A lone arginine projects from a helix at the binding site of this target, a SAF domain-containing protein from Selenomonas. Short strands and loops complete the surface, which faces a helical minibinder of 88 residues. All structures and binding outcomes here are predicted by computation, and none comes from an experiment.

Target sequence: MAKAIIDHEPTIIPLTGPVSECITVAKRDLKAGEYIDGIGGYTTYGSIATAEETYAKGYVVYGLINKKTRMLKDAKKGQLLTLDMVELDTTTQLYQTRKLQDQMYNNGYALK

Starting binder: HESDEEKEERLINIGFYIQNFANQIVNLYPLILKKMLKEGGSKEEAKKKIHRMFTGAKEEVREELSDVADPEELEIVEEALKEIEELI

The binder's first helix runs from the target's K27, past Y62, to the helix bearing that arginine, R98. Its second helix and the following loop meet the target around L94, K67 and I39. Each round makes swaps in the baseline, the best binder so far.

## Round 1: Q24D

The binder's Q24, in helix 1, rests against the target's R98. With Q24D, the binding outlook is likely positive. The aspartate forms a salt bridge with R98 and a hydrogen bond to the target's Q101, so the gain plausibly comes from giving the arginine an opposite charge. This design becomes the baseline.

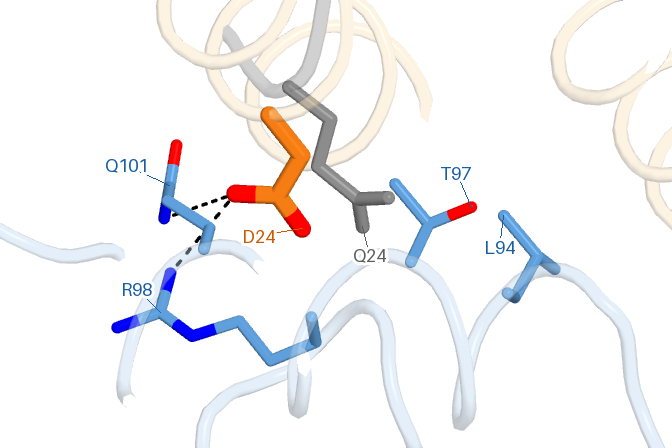
Q24D beside the target's R98 and Q101, with the old side chain gray, the new one orange and target residues blue. The close-ups each come from a single predicted structure, whose polar contacts are dashed; the text follows the consensus of the predictions, so the two can differ.

## Round 2: G15K

G15, in binder helix 1, has no steady contact with the target. Predicted affinity for G15K roughly matches the baseline. The lysine finds no partner either, and the swap is not kept.

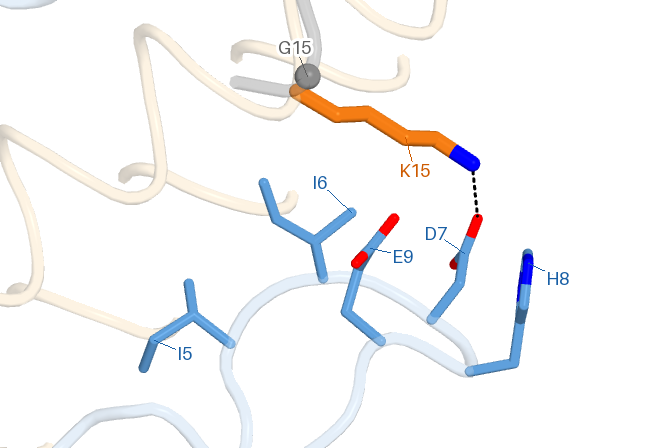
G15K near the target's I5 to E9.

## Round 3: E60Q+V68N+I76W

In binder helix 2, E60 hydrogen-bonds to the backbone of the target's Q93 and L94. The binder's loop residue V68 touches the target's G40, while I76, in helix 3, makes no contact. The variant is probably a worse binder. Q60 keeps those backbone bonds, N68 adds others to the target's D37 and I39, and W76 touches nothing. Contacts fade elsewhere, including binder V61 on target L94, but no single swap can be blamed.

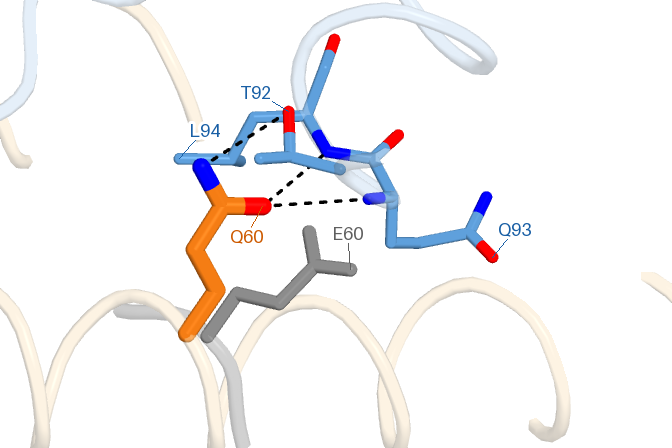
E60Q with the target's T92, Q93 and L94.

## Round 4: D24S+L31F+L65I

Binder D24 pairs with target R98, binder L31 lies on the target's M104 and Y105, and L65 in helix 2 meets the target's I39. The binding outlook is strongly negative. F31 keeps both partners, but S24 and I65 only graze the target. Losing the salt bridge is a likely cause, perhaps compounded by looser packing at I39.

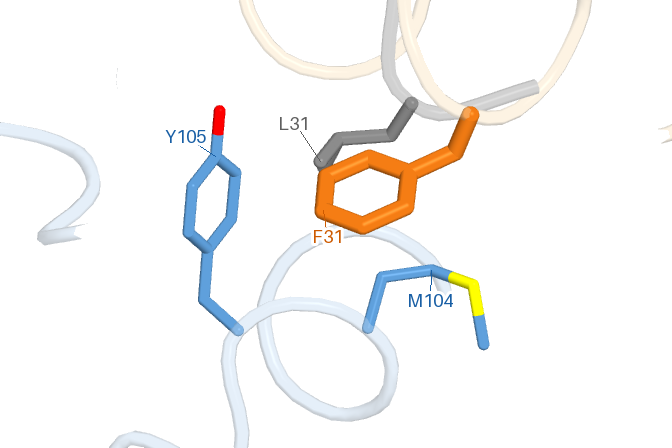
L31F with the target's M104 and Y105.

## Round 5: D24S+E64M

Alongside D24, this round changes E64 in binder helix 2, which bonds to the backbone of the target's I39 and K67 and pairs with the K67 charge. Predicted affinity falls far below the baseline. The model finds no reliable placement for the binder, possibly because two acidic anchors are gone at once.

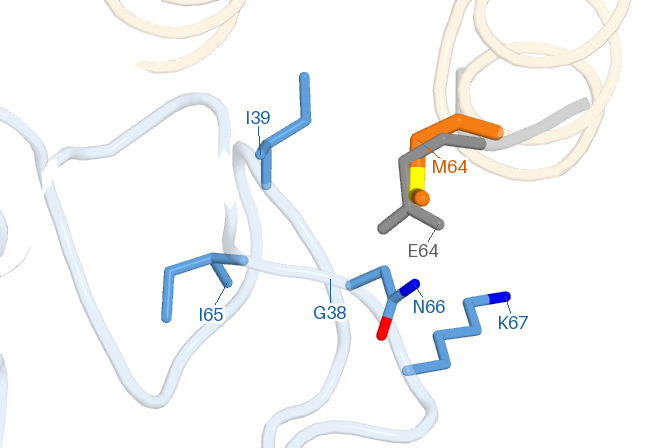
E64M near the target's I39, N66 and K67.

## Round 6: L28V+L31K+A57G

In binder helix 1, L28 contacts the target's L100 and Q101, and L31 its M104 and Y105. A57, in helix 2, sits against the target's Q93 and L94. This is probably a better binder. V28 settles on T97 and Q101, K31 keeps the leucine's partners, and G57 makes little contact. Smaller side chains may let the helices seat more comfortably, while lysine can pack with its stem and leave its charge in water. Their contributions cannot be separated, and all three enter the baseline.

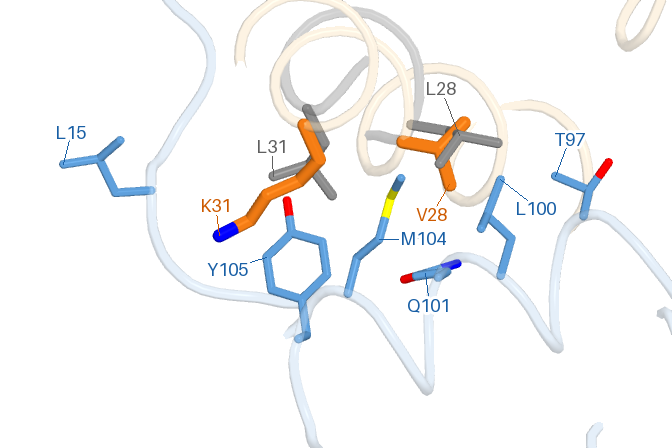
L28V+L31K along the target's T97, L100, Q101, M104 and Y105.

## Round 7: N20D+D24Y+L87F

Binder N20 hydrogen-bonds to the backbone of the target's G63, D24 holds target R98, and L87 in helix 3 has no contact. The binding outlook is sharply negative. D20 keeps its bond but brings a negative charge near the target's E21. Y24 lies across the target helix without a salt bridge, and F87 touches nothing. Repulsion and lost charge pairing could both contribute.

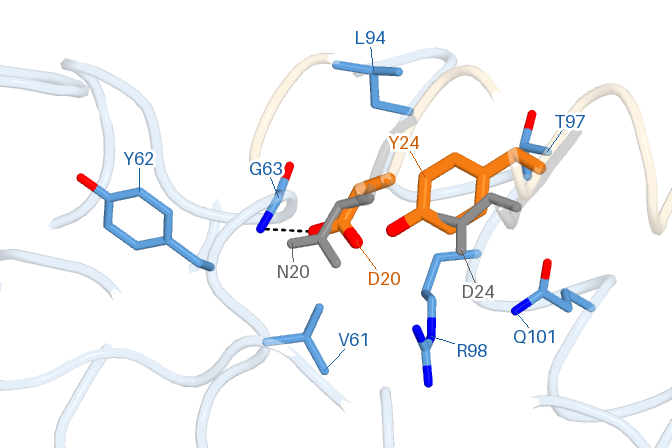
D24Y+N20D near the target's G63, L94, R98 and Q101.

## Round 8: G15K

G15, still without a target partner, is swapped again on the newer baseline. This time predicted affinity decreases. K15 makes no steady contact, though the bond from binder D24 to target Q101 and some packing disappear. The contacts do not explain why the same swap fares differently here.

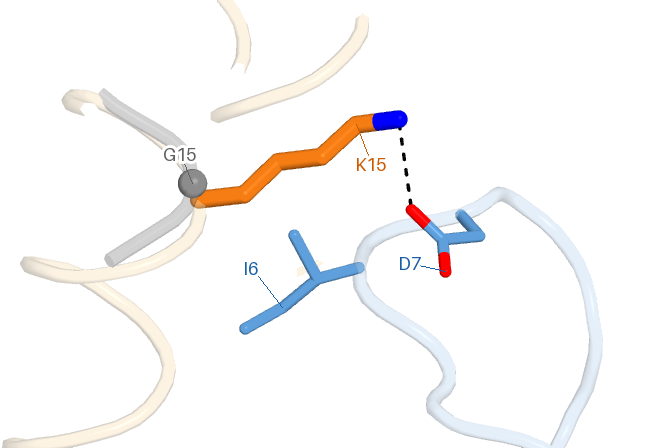
G15K near the target's I6 and D7.

## Round 9: A80M

A80 lies in binder helix 3, away from the target. A80M probably makes a worse binder. Methionine also makes no contact, yet the binder's V28 and I32 lose packing on the target helix. The larger side chain may disturb the binder's own fold.

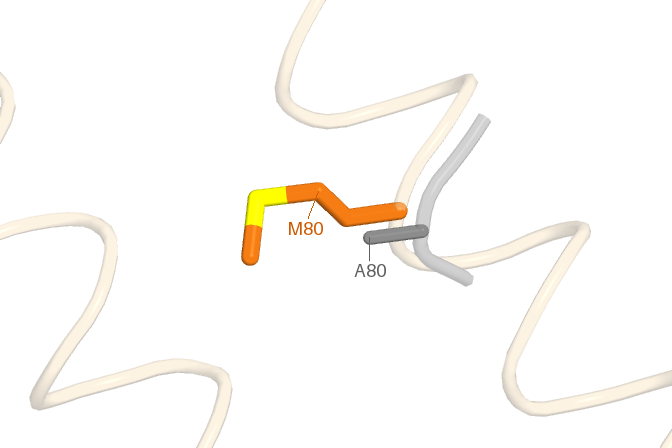
A80M, with no target residue close enough to draw.

## Round 10: I12Q+V68T

I12, in binder helix 1, has no steady partner, and V68 touches the target's G40. The binding outlook is likely positive. Q12 stays out of contact, while T68 packs against the target's I39 and G40 and hydrogen-bonds to the I39 backbone. Threonine offers valine's shape plus a hydroxyl, which seems to suit this exposed backbone, although Q12 may also help. Both swaps join the baseline.

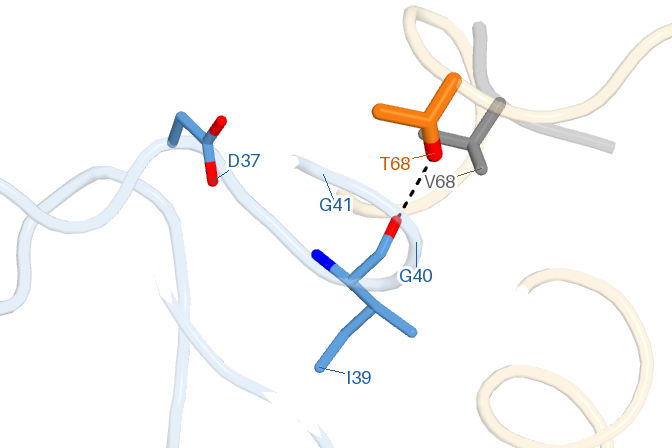
V68T beside the target's D37, I39, G40 and G41.

## Round 11: Y17F

Y17, in binder helix 1, lies against the target's I39, Y62 and G63 and hydrogen-bonds to the I65 backbone. Predicted affinity for Y17F is about level with the baseline. The ring stays on I39 and G63 without the bond, suggesting that the hydroxyl is dispensable. The baseline keeps tyrosine.

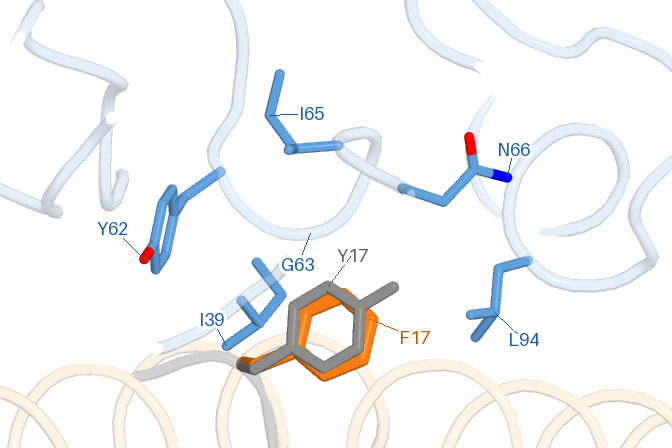
Y17F among the target's I39, Y62, G63 and I65.

## Round 12: E9M+D24E+N27D

In binder helix 1, E9 and D24 form salt bridges with the target's K27 and R98, and N27 bonds to its Q101 and Y105. The variant is probably a worse binder. D27 still bonds to both partners, but M9 scarcely reaches K27, and E24 rests on the target's T97. Both bridges are lost, and the second hints that position 24 needs the right length as well as charge.

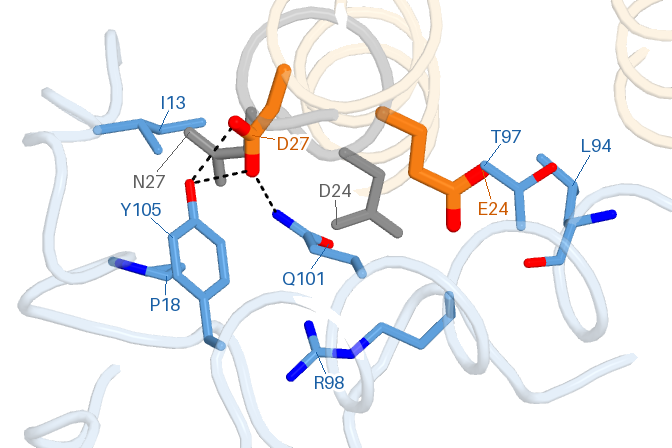
N27D+D24E near the target's T97, R98, Q101 and Y105.

## Round 13: E9K+R10K+I25V

In binder helix 1, E9 pairs with target K27, R10 touches target G40, and I25 brushes target T97. The binding outlook is strongly negative. The binder adopts a different pose, in which none of the new residues holds a steady contact. Repulsion between K9 and the target's K27 is a plausible trigger.

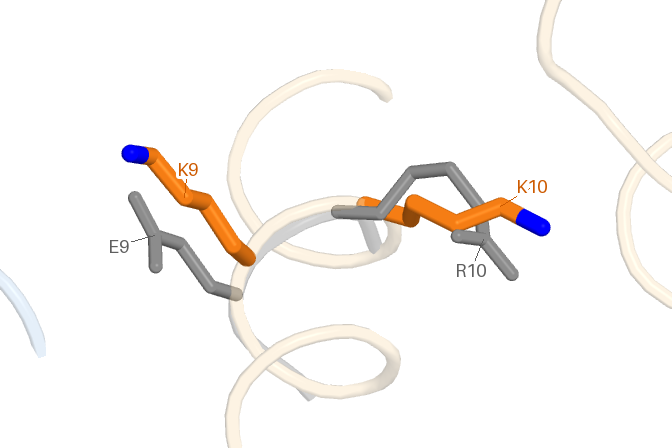
E9K+R10K, with the old binder laid onto the new pose and no target residue near enough to draw.

## Round 14: Y29H+K43I+E60K

The binder's Y29 and K43 have no steady partners, whereas E60 bonds to the backbone of the target's Q93 and L94. Predicted affinity drops far below the baseline, and no dependable pose emerges. Backbone amides at the start of a helix welcome an acid, so lysine may suit this spot poorly, though the other swaps could also unsettle the binder.

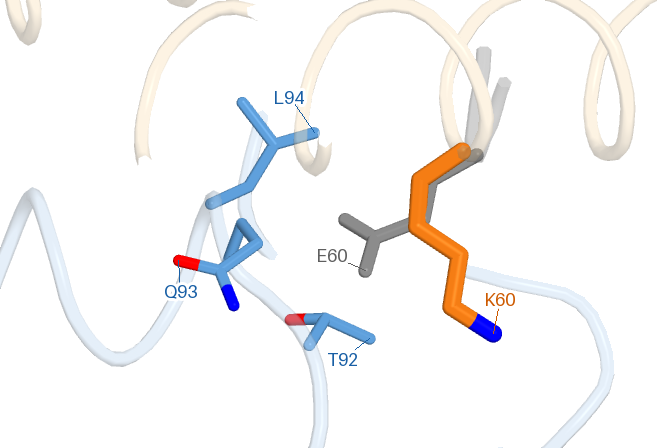
E60K by the target's T92, Q93 and L94.

## Round 15: Y17F+Q19G

Binder Y17 packs around the target's G63 and bonds to the I65 backbone, while Q19, on the same helix, has no partner. The change is probably neutral. F17 again keeps I39 and G63, and G19 makes no contact, which supports the view that the ring does the useful work. Neither swap is kept.

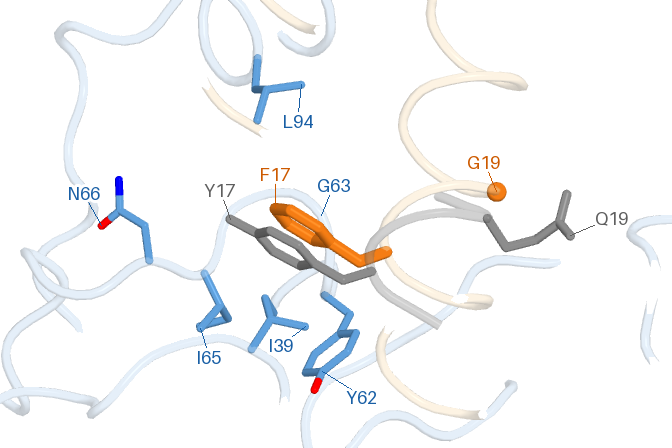
Y17F with the target's I39, Y62, G63 and I65.

## Round 16: N13V+K34W

In binder helix 1, N13 sits against the target's Y45 and Y62 and bonds to the G46 backbone, while K34 is free. The binding outlook is sharply negative. V13 keeps the packing but loses the bond, W34 reaches the target's P10 and I13, and the bridge from binder E9 to target K27 disappears. Leaving the strand's backbone without a polar partner may be the main cost.

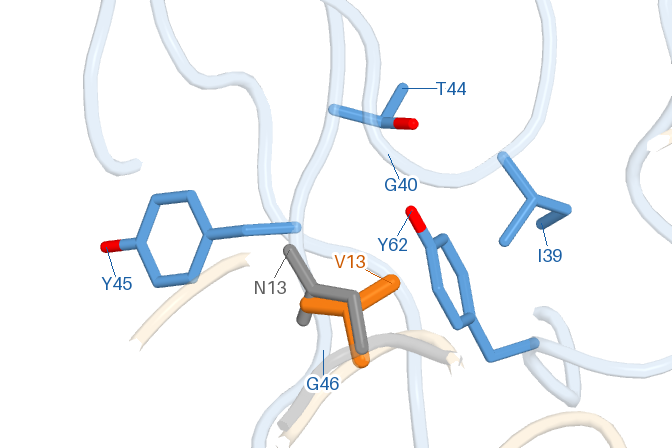
N13V beside the target's Y45, G46 and Y62.

## Round 17: P30V+M53F

P30, in binder helix 1, has no steady contact, and M53, in helix 2, touches the target's Q93 and T97. Predicted affinity roughly matches the baseline. V30 reaches the target's P14, and F53 meets its Q93 and L100. Weakened contacts at binder Y17 may offset any gain, and the baseline stands.

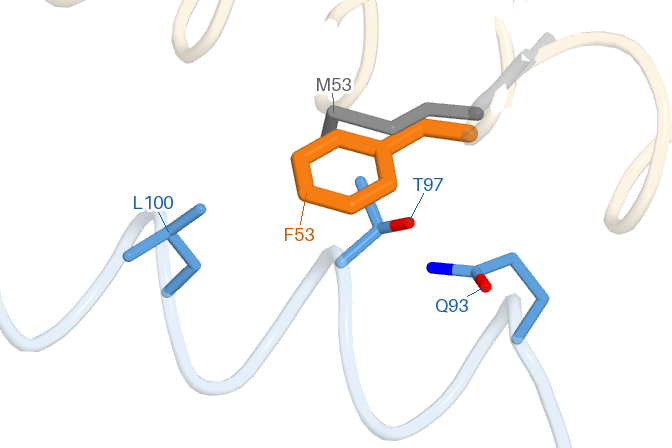
M53F with the target's Q93, T97 and L100.

## Round 18: F16T+M53Q+D67W

F16, in binder helix 1, covers the target's C22, G46, I48 and Y62. Binder M53 touches target Q93 and T97, and the loop residue D67 pairs with target K67. This is probably a far worse binder. T16 reaches only C22 and Y62, Q53 barely makes contact, and W67 leans on K67 without a salt bridge. Both lost hydrophobic cover and lost charge pairing are likely costs.

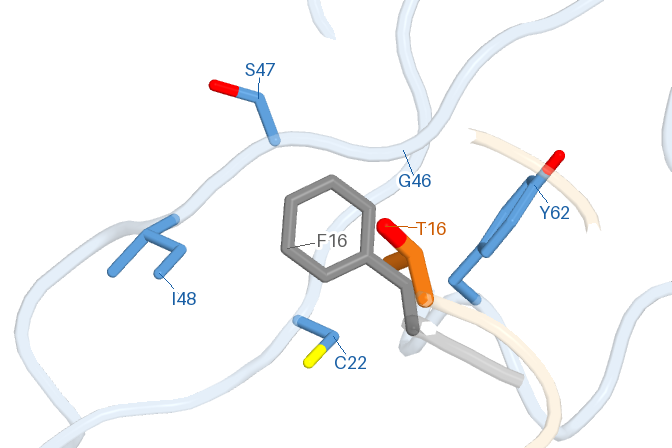
F16T facing the target's C22, G46, I48 and Y62.

## Round 19: E9R+K43V+E64R

Binder E9 pairs with target K27, K43 has no partner, and E64 bonds to the backbone of the target's I39 and K67. The binding outlook is strongly negative. The pose shifts: R9 only skims K27, V43 touches nothing, and R64 moves to the target's I65 and N66. Placing arginines near two target lysines probably works against the original fit.

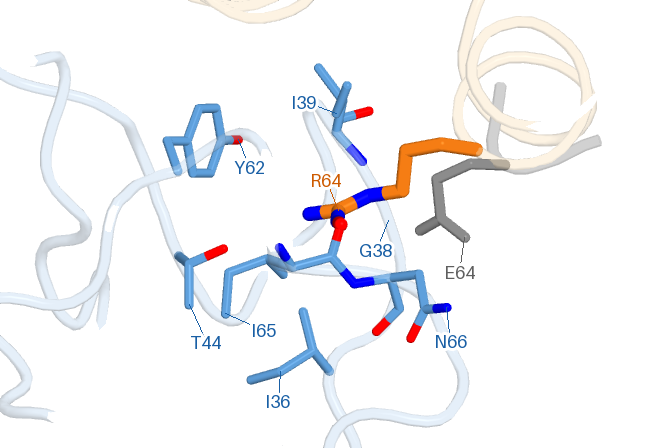
E64R near the target's I39, I65 and N66.

## The resulting design

The best design is that of round 10, carrying I12Q+Q24D+L28V+L31K+A57G+V68T. It is predicted to bind far better than the starting binder, with a confidently modelled interface.

Final binder: HESDEEKEERLQNIGFYIQNFANDIVNVYPKILKKMLKEGGSKEEAKKKIHRMFTGGKEEVREELSDTADPEELEIVEEALKEIEELI

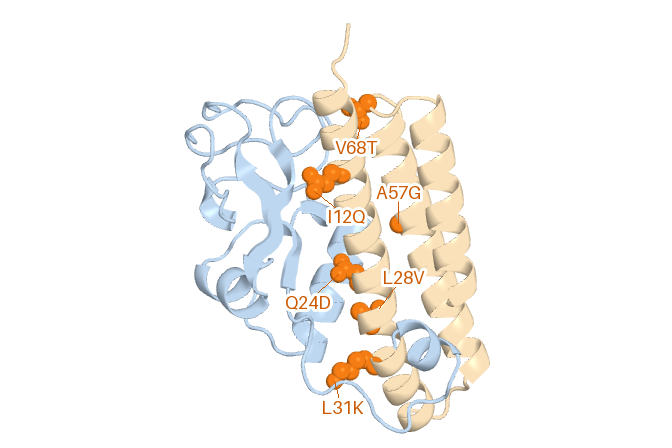
The final complex, with the target pale blue, the binder pale orange and side chains that differ from the start as orange spheres.

The predictions favor acids facing the target's positive charges. The clearest case is a short aspartate at binder position 24 for R98, the only gain traced to a single swap. Evidence from combined swaps also supports E9 for the target's K27, and E64 and D67 around its K67.

Exposed target backbone appears to want polar partners: binder N13 for G46, E60 for Q93 and L94, and T68 for I39. Aromatic rings suit binder positions 16 and 17, beside the target's Y62 and G63, with tyrosine or phenylalanine serving equally at 17. Along the target helix, the predictions favor V28, K31 and G57 as a set.

Designs are predicted to fare worse with positive charges at binder positions 9, 60 or 64, an acid at 20 near the target's E21, or a small residue at 16, although each came with other swaps. Added bulk away from the interface, as at position 80, is also best avoided.